Nanobody substitutions at a helical face of BtrW

A phenylalanine on one of the target's helices marks this site, with small and aliphatic side chains beside it and acidic ones farther out. The target is BtrW, a serine/threonine-protein kinase from Alcaligenaceae, and the binder is a nanobody. Every structure here is model-generated, and every effect on binding is predicted from those structures rather than measured.

Target sequence: MPPQPDTLDLVPDQNAVAAALQWLEGIAERDAWPPKLGFGLSLSLDEALTNIVDYAFDDPATAGTPPAVTLHCRQDGTGIALEIVDNGRPHDPTKTPPPVLAASLDEAEIGGHGLRLMRHYLDELRYARSGGRNRLTLVARAG

Starting nanobody: QVQLQESGGGLVQPGGSLRLSCAASGTSFRNHFVGWYRQAPGKERELVASIFFGGYKLYAESVEGRFTISRDNVKNTLYLQMNSLKPEDTAMYYCRDHYGGSWGQGTQVTVSS

Computed backbone of the complex, before any changes:
């Protein structure tokens, strides 16, 4: 397997989630993560980054800034931390589901349901806003 | 783009069996992170079963031992064999290709006397 860098810069387009998941898979394979830990981080990255791609840049207030996302993966004690940084509108996914266009309320709840999936598989989920950027940290620990 | 079509749902008595299928078109499921999810009315969508990279299979605790996920790379189809069905398995079942970012439209499973 070719080496995978611990940081990935993305344009938040329709290919971003797939690229991010393949990048994370490369790190998981390189570092021989326990499968459940890799699964939890990958599921959580899918949910979090999909929300960013779909909703973080739909506000006219952000229209003058090129959209960007940076992912950083690091060891955090006995676990792995994945940090997702975007320059979109302020949005704390730990507290508010994203706005959606849907035919019914049942179809509109993807973001809020994604939070519960993430909390089920993660040991920590943290959010901060500073310097015009959202910073979401996902932590999963072995054992 | 991957397009997904679920099928195989229906009405079944408790203790019965169904096999769900999710046919993919466009690009291959091969080696993709894929899974089955379900949502009952008034409840949150939940993971049922998944095939993660390296072929690792994961099942929700409530279905372990009763459900089996599998993939046929020739037919480009994801399966969920559901045995010993219970009324609490009643839900709309969705397949997902996480690498493609796609959901299917769902197939209804109803388990009732």

Numbering runs sequentially along each chain, without an antibody numbering scheme. Each candidate is made from the running best, initially the starting nanobody, and is compared with it.

1. Would Y56R+R96K hurt the binder's grip on the target? Result: Yes, predicted binding is far weaker. In the starting design, CDR2's Tyr56 rests against target Pro35, and CDR3's Arg96 forms a salt bridge with target Asp46. The candidate has no reliable placement. Losing a ring against proline could matter, as could trading arginine's broad charged group for lysine's compact one, but the effects cannot be separated.

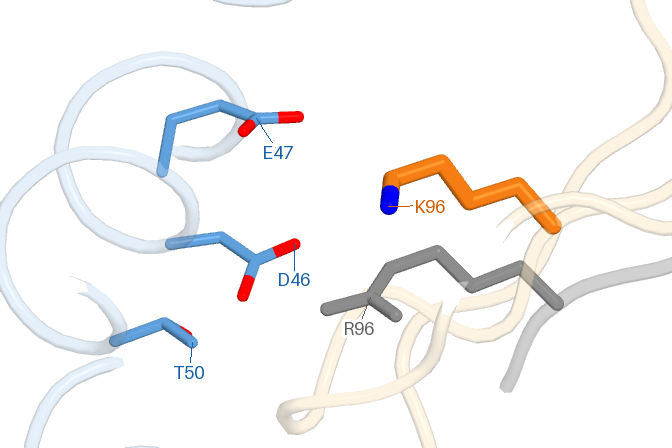
R96K near target Asp46, Glu47 and Thr50, with the old side chain gray, the new one orange and target residues blue. Each close-up shows one of several predicted models, with close polar atoms joined by dashes; some don't hold up in repeat predictions, and the text doesn't count them.

2. Is Y99N a good or a bad idea for binding? Result: Neither, really, as predicted binding stays about level. Tyr99 in CDR3 lies against target Leu21 and Glu25 and hydrogen-bonds to the latter. Asparagine only grazes target Ala18 and Leu21, and binder Phe53 loses contact with target Ala28. The contacts do not explain why this costs so little. The starting design remains the running best.

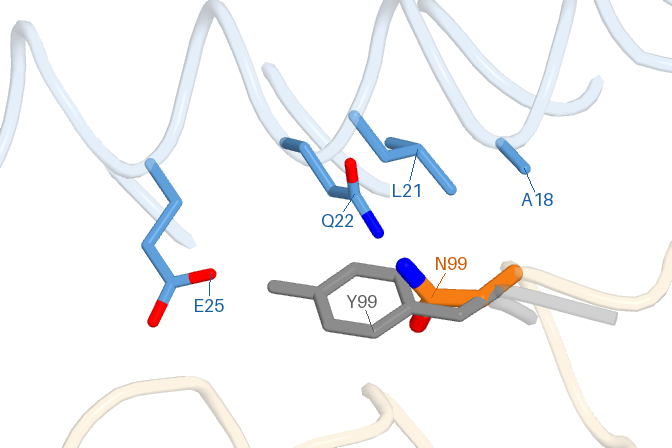
Y99N near target Ala18, Leu21, Gln22 and Glu25.

3. Is F53K+G100S enhancing, neutral or detrimental for affinity? Result: Strongly detrimental, by prediction. Phe53 in CDR2 covers target Glu25 and Ala28, while Gly100 in CDR3 makes no lasting contact. The model cannot place the candidate with confidence. Losing the ring is a plausible cause, though serine might also restrict the loop.

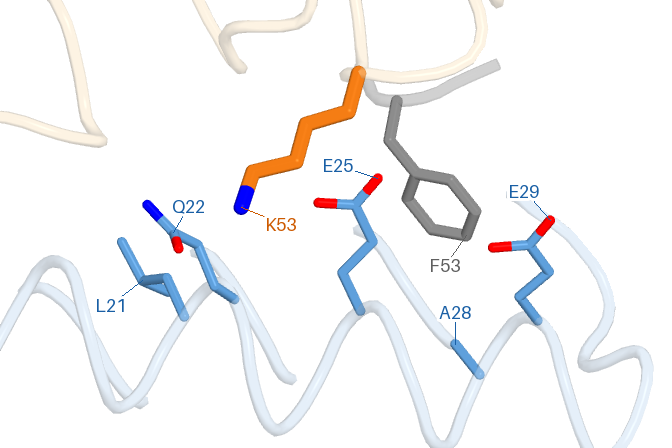
F53K laid onto the earlier design's pose, near target Glu25, Ala28 and Glu29.

4. Would F53K alone loosen the binder's hold? Result: Yes, the predicted loss is large. Again no dependable pose emerges, so this substitution is enough without G100S. Lysine might seem suited to target Glu25 and Glu29, but the outcome suggests that a flat, nonpolar surface against this helix is worth more than an opposite charge.

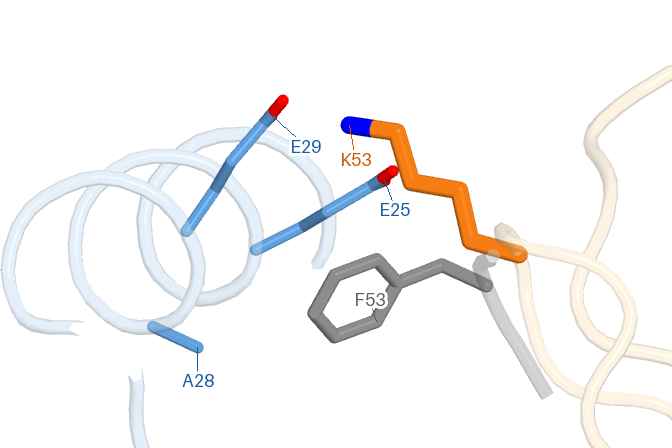
F53K on the earlier design's pose, beside target Glu25, Ala28 and Glu29.

5. Good idea or bad idea: F53L+Y56A? Result: Bad idea; predicted binding drops. Leu53 keeps the contact with target Glu25 but misses Ala28, and Ala56 no longer reaches target Pro35. Both CDR2 side chains shrink, so reduced coverage is a likely cause, though the share of each is unknown.

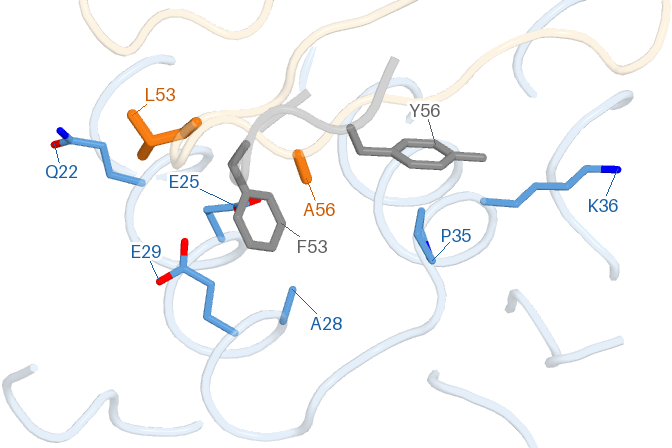
F53L+Y56A near target Glu25, Ala28 and Pro35.

6. How should Y99F be classed: enhancing, neutral or detrimental? Result: Detrimental to computed affinity. Without the hydroxyl, the hydrogen bond to target Glu25 disappears, and the ring settles against target Ala18, Leu21 and Gln22. Binder Phe53 also leaves target Ala28. Yet asparagine loses the same bond at little cost, so the bond alone cannot be the explanation. The position may simply prefer a side chain with a polar group.

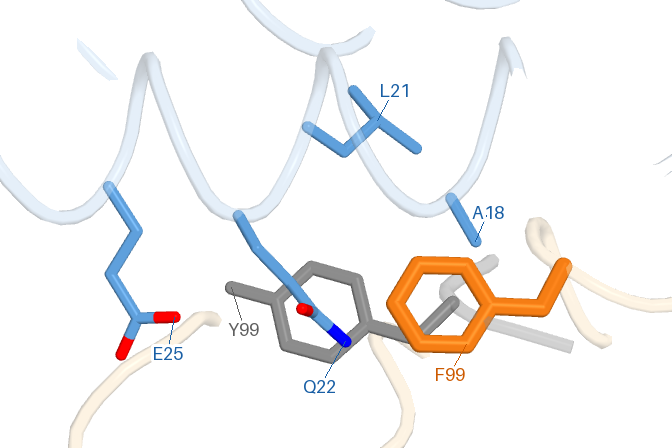
Y99F near target Ala18, Leu21, Gln22 and Glu25.

7. Would F52Y weaken the grip? Result: No, it is predicted to improve it. Phe52 in CDR2 sits against target Gly38, Phe39 and Ser42. Tyrosine keeps those contacts and adds hydrogen bonds to the Gly38 backbone and to Ser42, while binder Phe53 gains contact with target Glu29. Glycine leaves room for a ring close to the helix, where the added hydroxyl probably pays off by finding polar partners. This candidate becomes the running best.

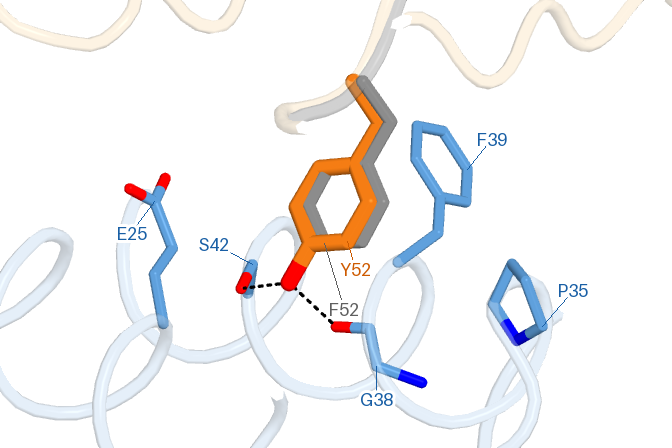
F52Y near target Gly38, Phe39 and Ser42.

8. Is Y52S+L58T a good move or a bad one? Result: Bad; modelled binding falls steeply. Tyr52 and Leu58, both in CDR2, touch target Phe39, and their smaller, polar replacements yield no trustworthy pose. Serine retains a hydroxyl but lacks tyrosine's reach. Together the substitutions probably leave too little nonpolar surface around Phe39.

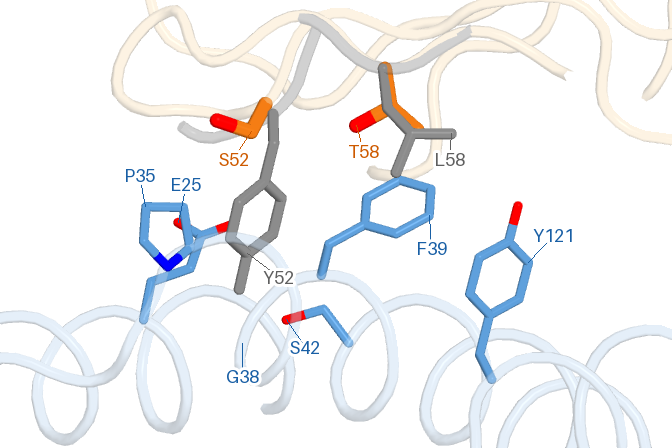
Y52S+L58T laid onto the earlier design's pose, near target Gly38, Phe39, Ser42 and Tyr121.

9. Enhancing, neutral or detrimental: which describes F33I+Y52M? Result: Detrimental, by a wide predicted margin. Phe33 in CDR1 meets target Phe39, Ser42 and Leu43, next to the patch that binder Tyr52 covers. Both replacements are hydrophobic, yet the binder's position becomes uncertain. Ring shape or Tyr52's hydrogen bonds may therefore matter beyond hydrophobicity, though neither substitution is isolated.

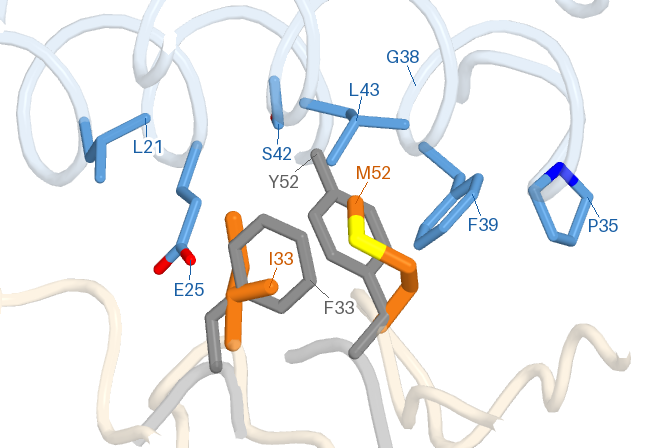
F33I+Y52M near target Gly38, Phe39, Ser42 and Leu43.

10. Would F53R+L58N cost the binder its hold? Result: Yes, binding is expected to be much weaker. In the running best, Phe53 lies along target Glu25 and Glu29, and Leu58 touches target Phe39. No convincing arrangement is found for the candidate. Arginine may share lysine's drawback, but placing polar asparagine beside Phe39 could also be responsible.

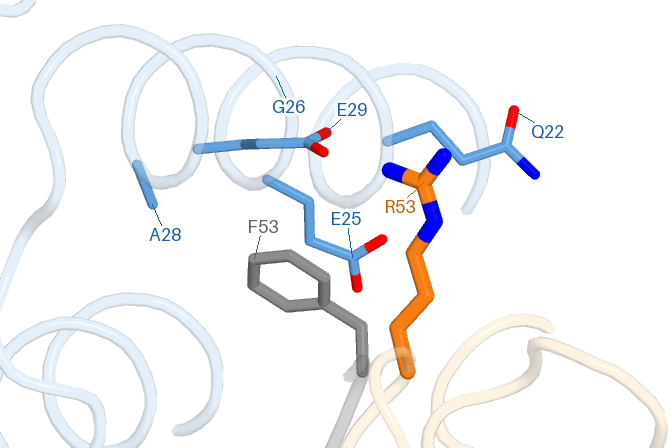
F53R laid onto the earlier design's pose, near target Glu25, Ala28 and Glu29.

11. Is F33G+F53W a good idea or a bad one? Result: A bad one; computed affinity drops sharply, and the pose is unresolved. Glycine removes the ring that meets target Phe39, Ser42 and Leu43, probably leaving a cavity. Tryptophan enlarges the ring facing target Glu25 and Glu29, but this pairing cannot show whether it would be tolerated alone.

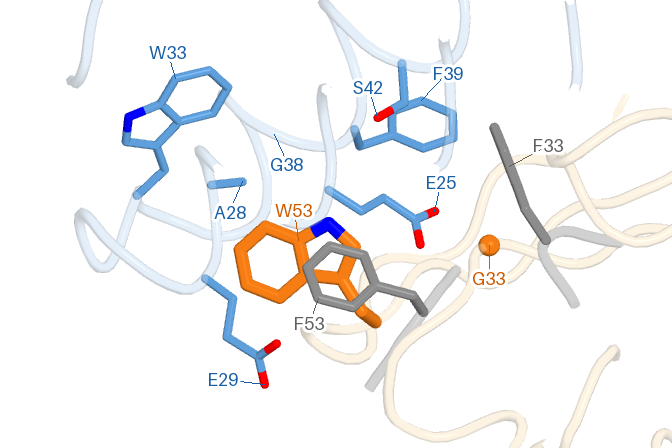
F33G+F53W near target Glu25, Glu29, Phe39 and Ser42.

12. Where does Y52W+G101R fall: enhancing, neutral or detrimental? Result: Enhancing, according to the prediction. Trp52 gives up the backbone hydrogen bond to target Gly38 but keeps the bond to Ser42. It still covers Gly38, Phe39 and Ser42, and extends to target Ala28 and Pro35. In CDR3, where Gly101 had no regular partner, arginine forms a salt bridge with target Asp54, hydrogen-bonds to Gln14 and touches Val17. Wider coverage and the new charge pair could each contribute. Both substitutions enter the running best.

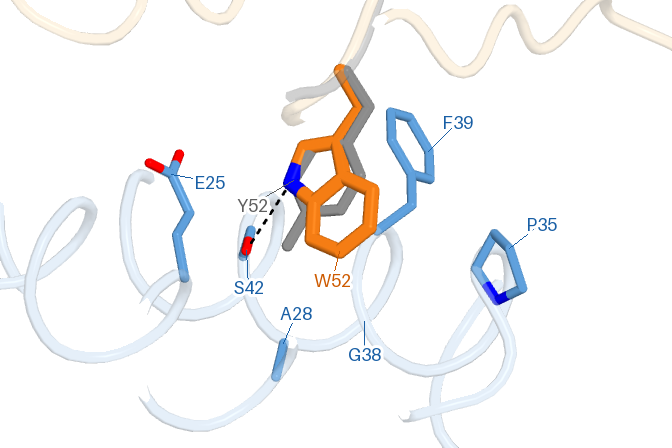
Y52W near target Ala28, Pro35, Gly38, Phe39 and Ser42.

13. Would H98L+Y99N harm binding? Result: Yes, severely, in the model, which finds no settled pose. His98 in CDR3 touches and hydrogen-bonds to target Asp46, while Tyr99 spans target Leu21, Gln22 and Glu25. Leucine cannot hydrogen-bond to a carboxylate through its side chain. Since Y99N alone is about neutral in the starting design, H98L is the likelier cause, although the background differs and the losses may compound.

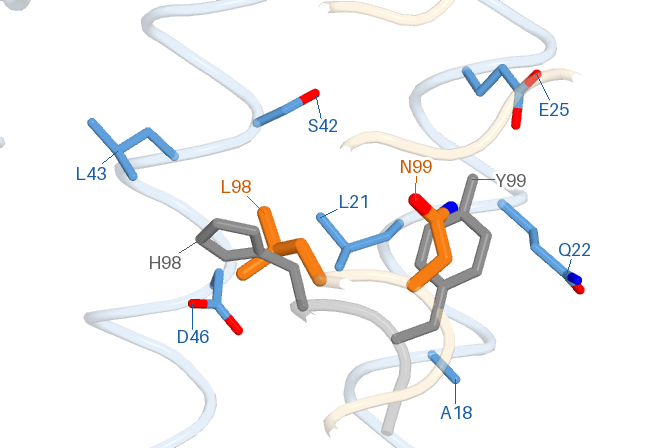
H98L+Y99N near target Leu21, Gln22, Glu25 and Asp46.

14. G54S+L58F: good or bad for binding? Result: Good; predicted affinity rises. Position 54 in CDR2 makes no persistent contact as either glycine or serine. Phe58 keeps leucine's contact with target Phe39 and adds target Tyr121. Elsewhere, binder Tyr56 gains Phe39, binder Tyr99 gains Ala18, and framework Leu47 shifts from Tyr121 to Leu43. Binder Glu44 and His98 lose their packing against target Arg116 and Asp46, respectively. A fuller aromatic cluster plausibly explains the gain, though serine could help by shaping the loop. This candidate is the new running best.

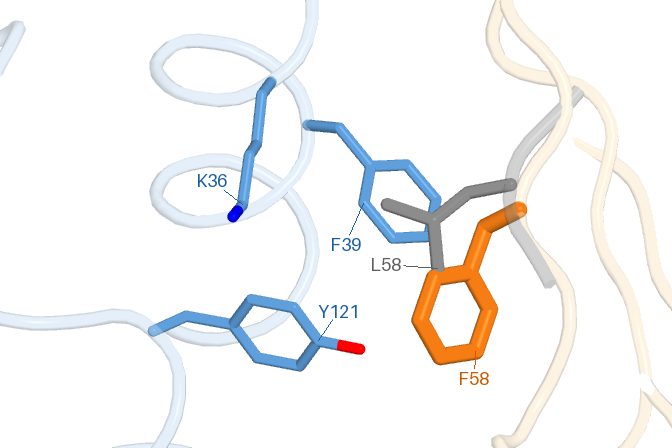
L58F near target Lys36, Phe39 and Tyr121.

15. In this background, is F53K enhancing, neutral or detrimental? Result: Detrimental to predicted affinity. Lys53 touches target Glu25 but loses phenylalanine's contact with Glu29 and forms no salt bridge, while binder Trp52 gains contact with Glu25. The pose survives this time, perhaps supported by the accumulated substitutions, but the ring is still preferred and Phe53 stays.

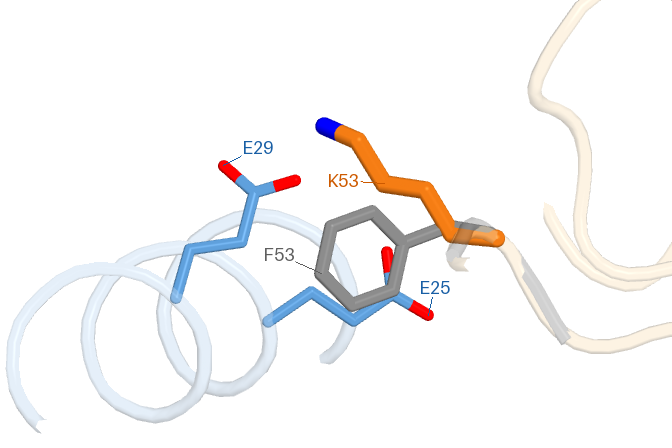
F53K near target Glu25 and Glu29.

The best design overall is candidate 14, carrying F52W+G54S+L58F+G101R. Its modelled interface is confident, and it is predicted to bind far better than the starting nanobody.

Final sequence: QVQLQESGGGLVQPGGSLRLSCAASGTSFRNHFVGWYRQAPGKERELVASIWFSGYKFYAESVEGRFTISRDNVKNTLYLQMNSLKPEDTAMYYCRDHYGRSWGQGTQVTVSS

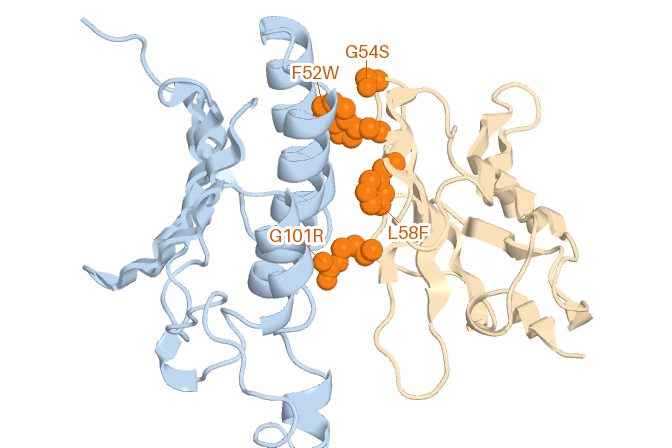
The final complex, with the target pale blue, the binder pale orange and side chains that differ from the start shown as orange spheres.

The predictions favor surrounding target Phe39 with aromatic side chains, here at binder positions 33, 52, 56 and 58. Position 52 suits a large ring that can also hydrogen-bond to target Ser42, and a ring at 58 reaches target Tyr121. Phenylalanine is favored at 53, despite the neighboring glutamates. Charged and polar groups belong where they have defined partners: binder Arg96 and His98 at target Asp46, and binder Arg101 at target Asp54. At 99, tyrosine and asparagine both fare better than phenylalanine. Apart from those for F52Y, F53K and position 99, these preferences rest on paired substitutions and modelled contacts, so they are less certain. The predictions argue against shrinking the side chains around Phe39, removing the polar partners of Asp46, and replacing the ring at 53 with a positive charge just because the nearby surface is acidic.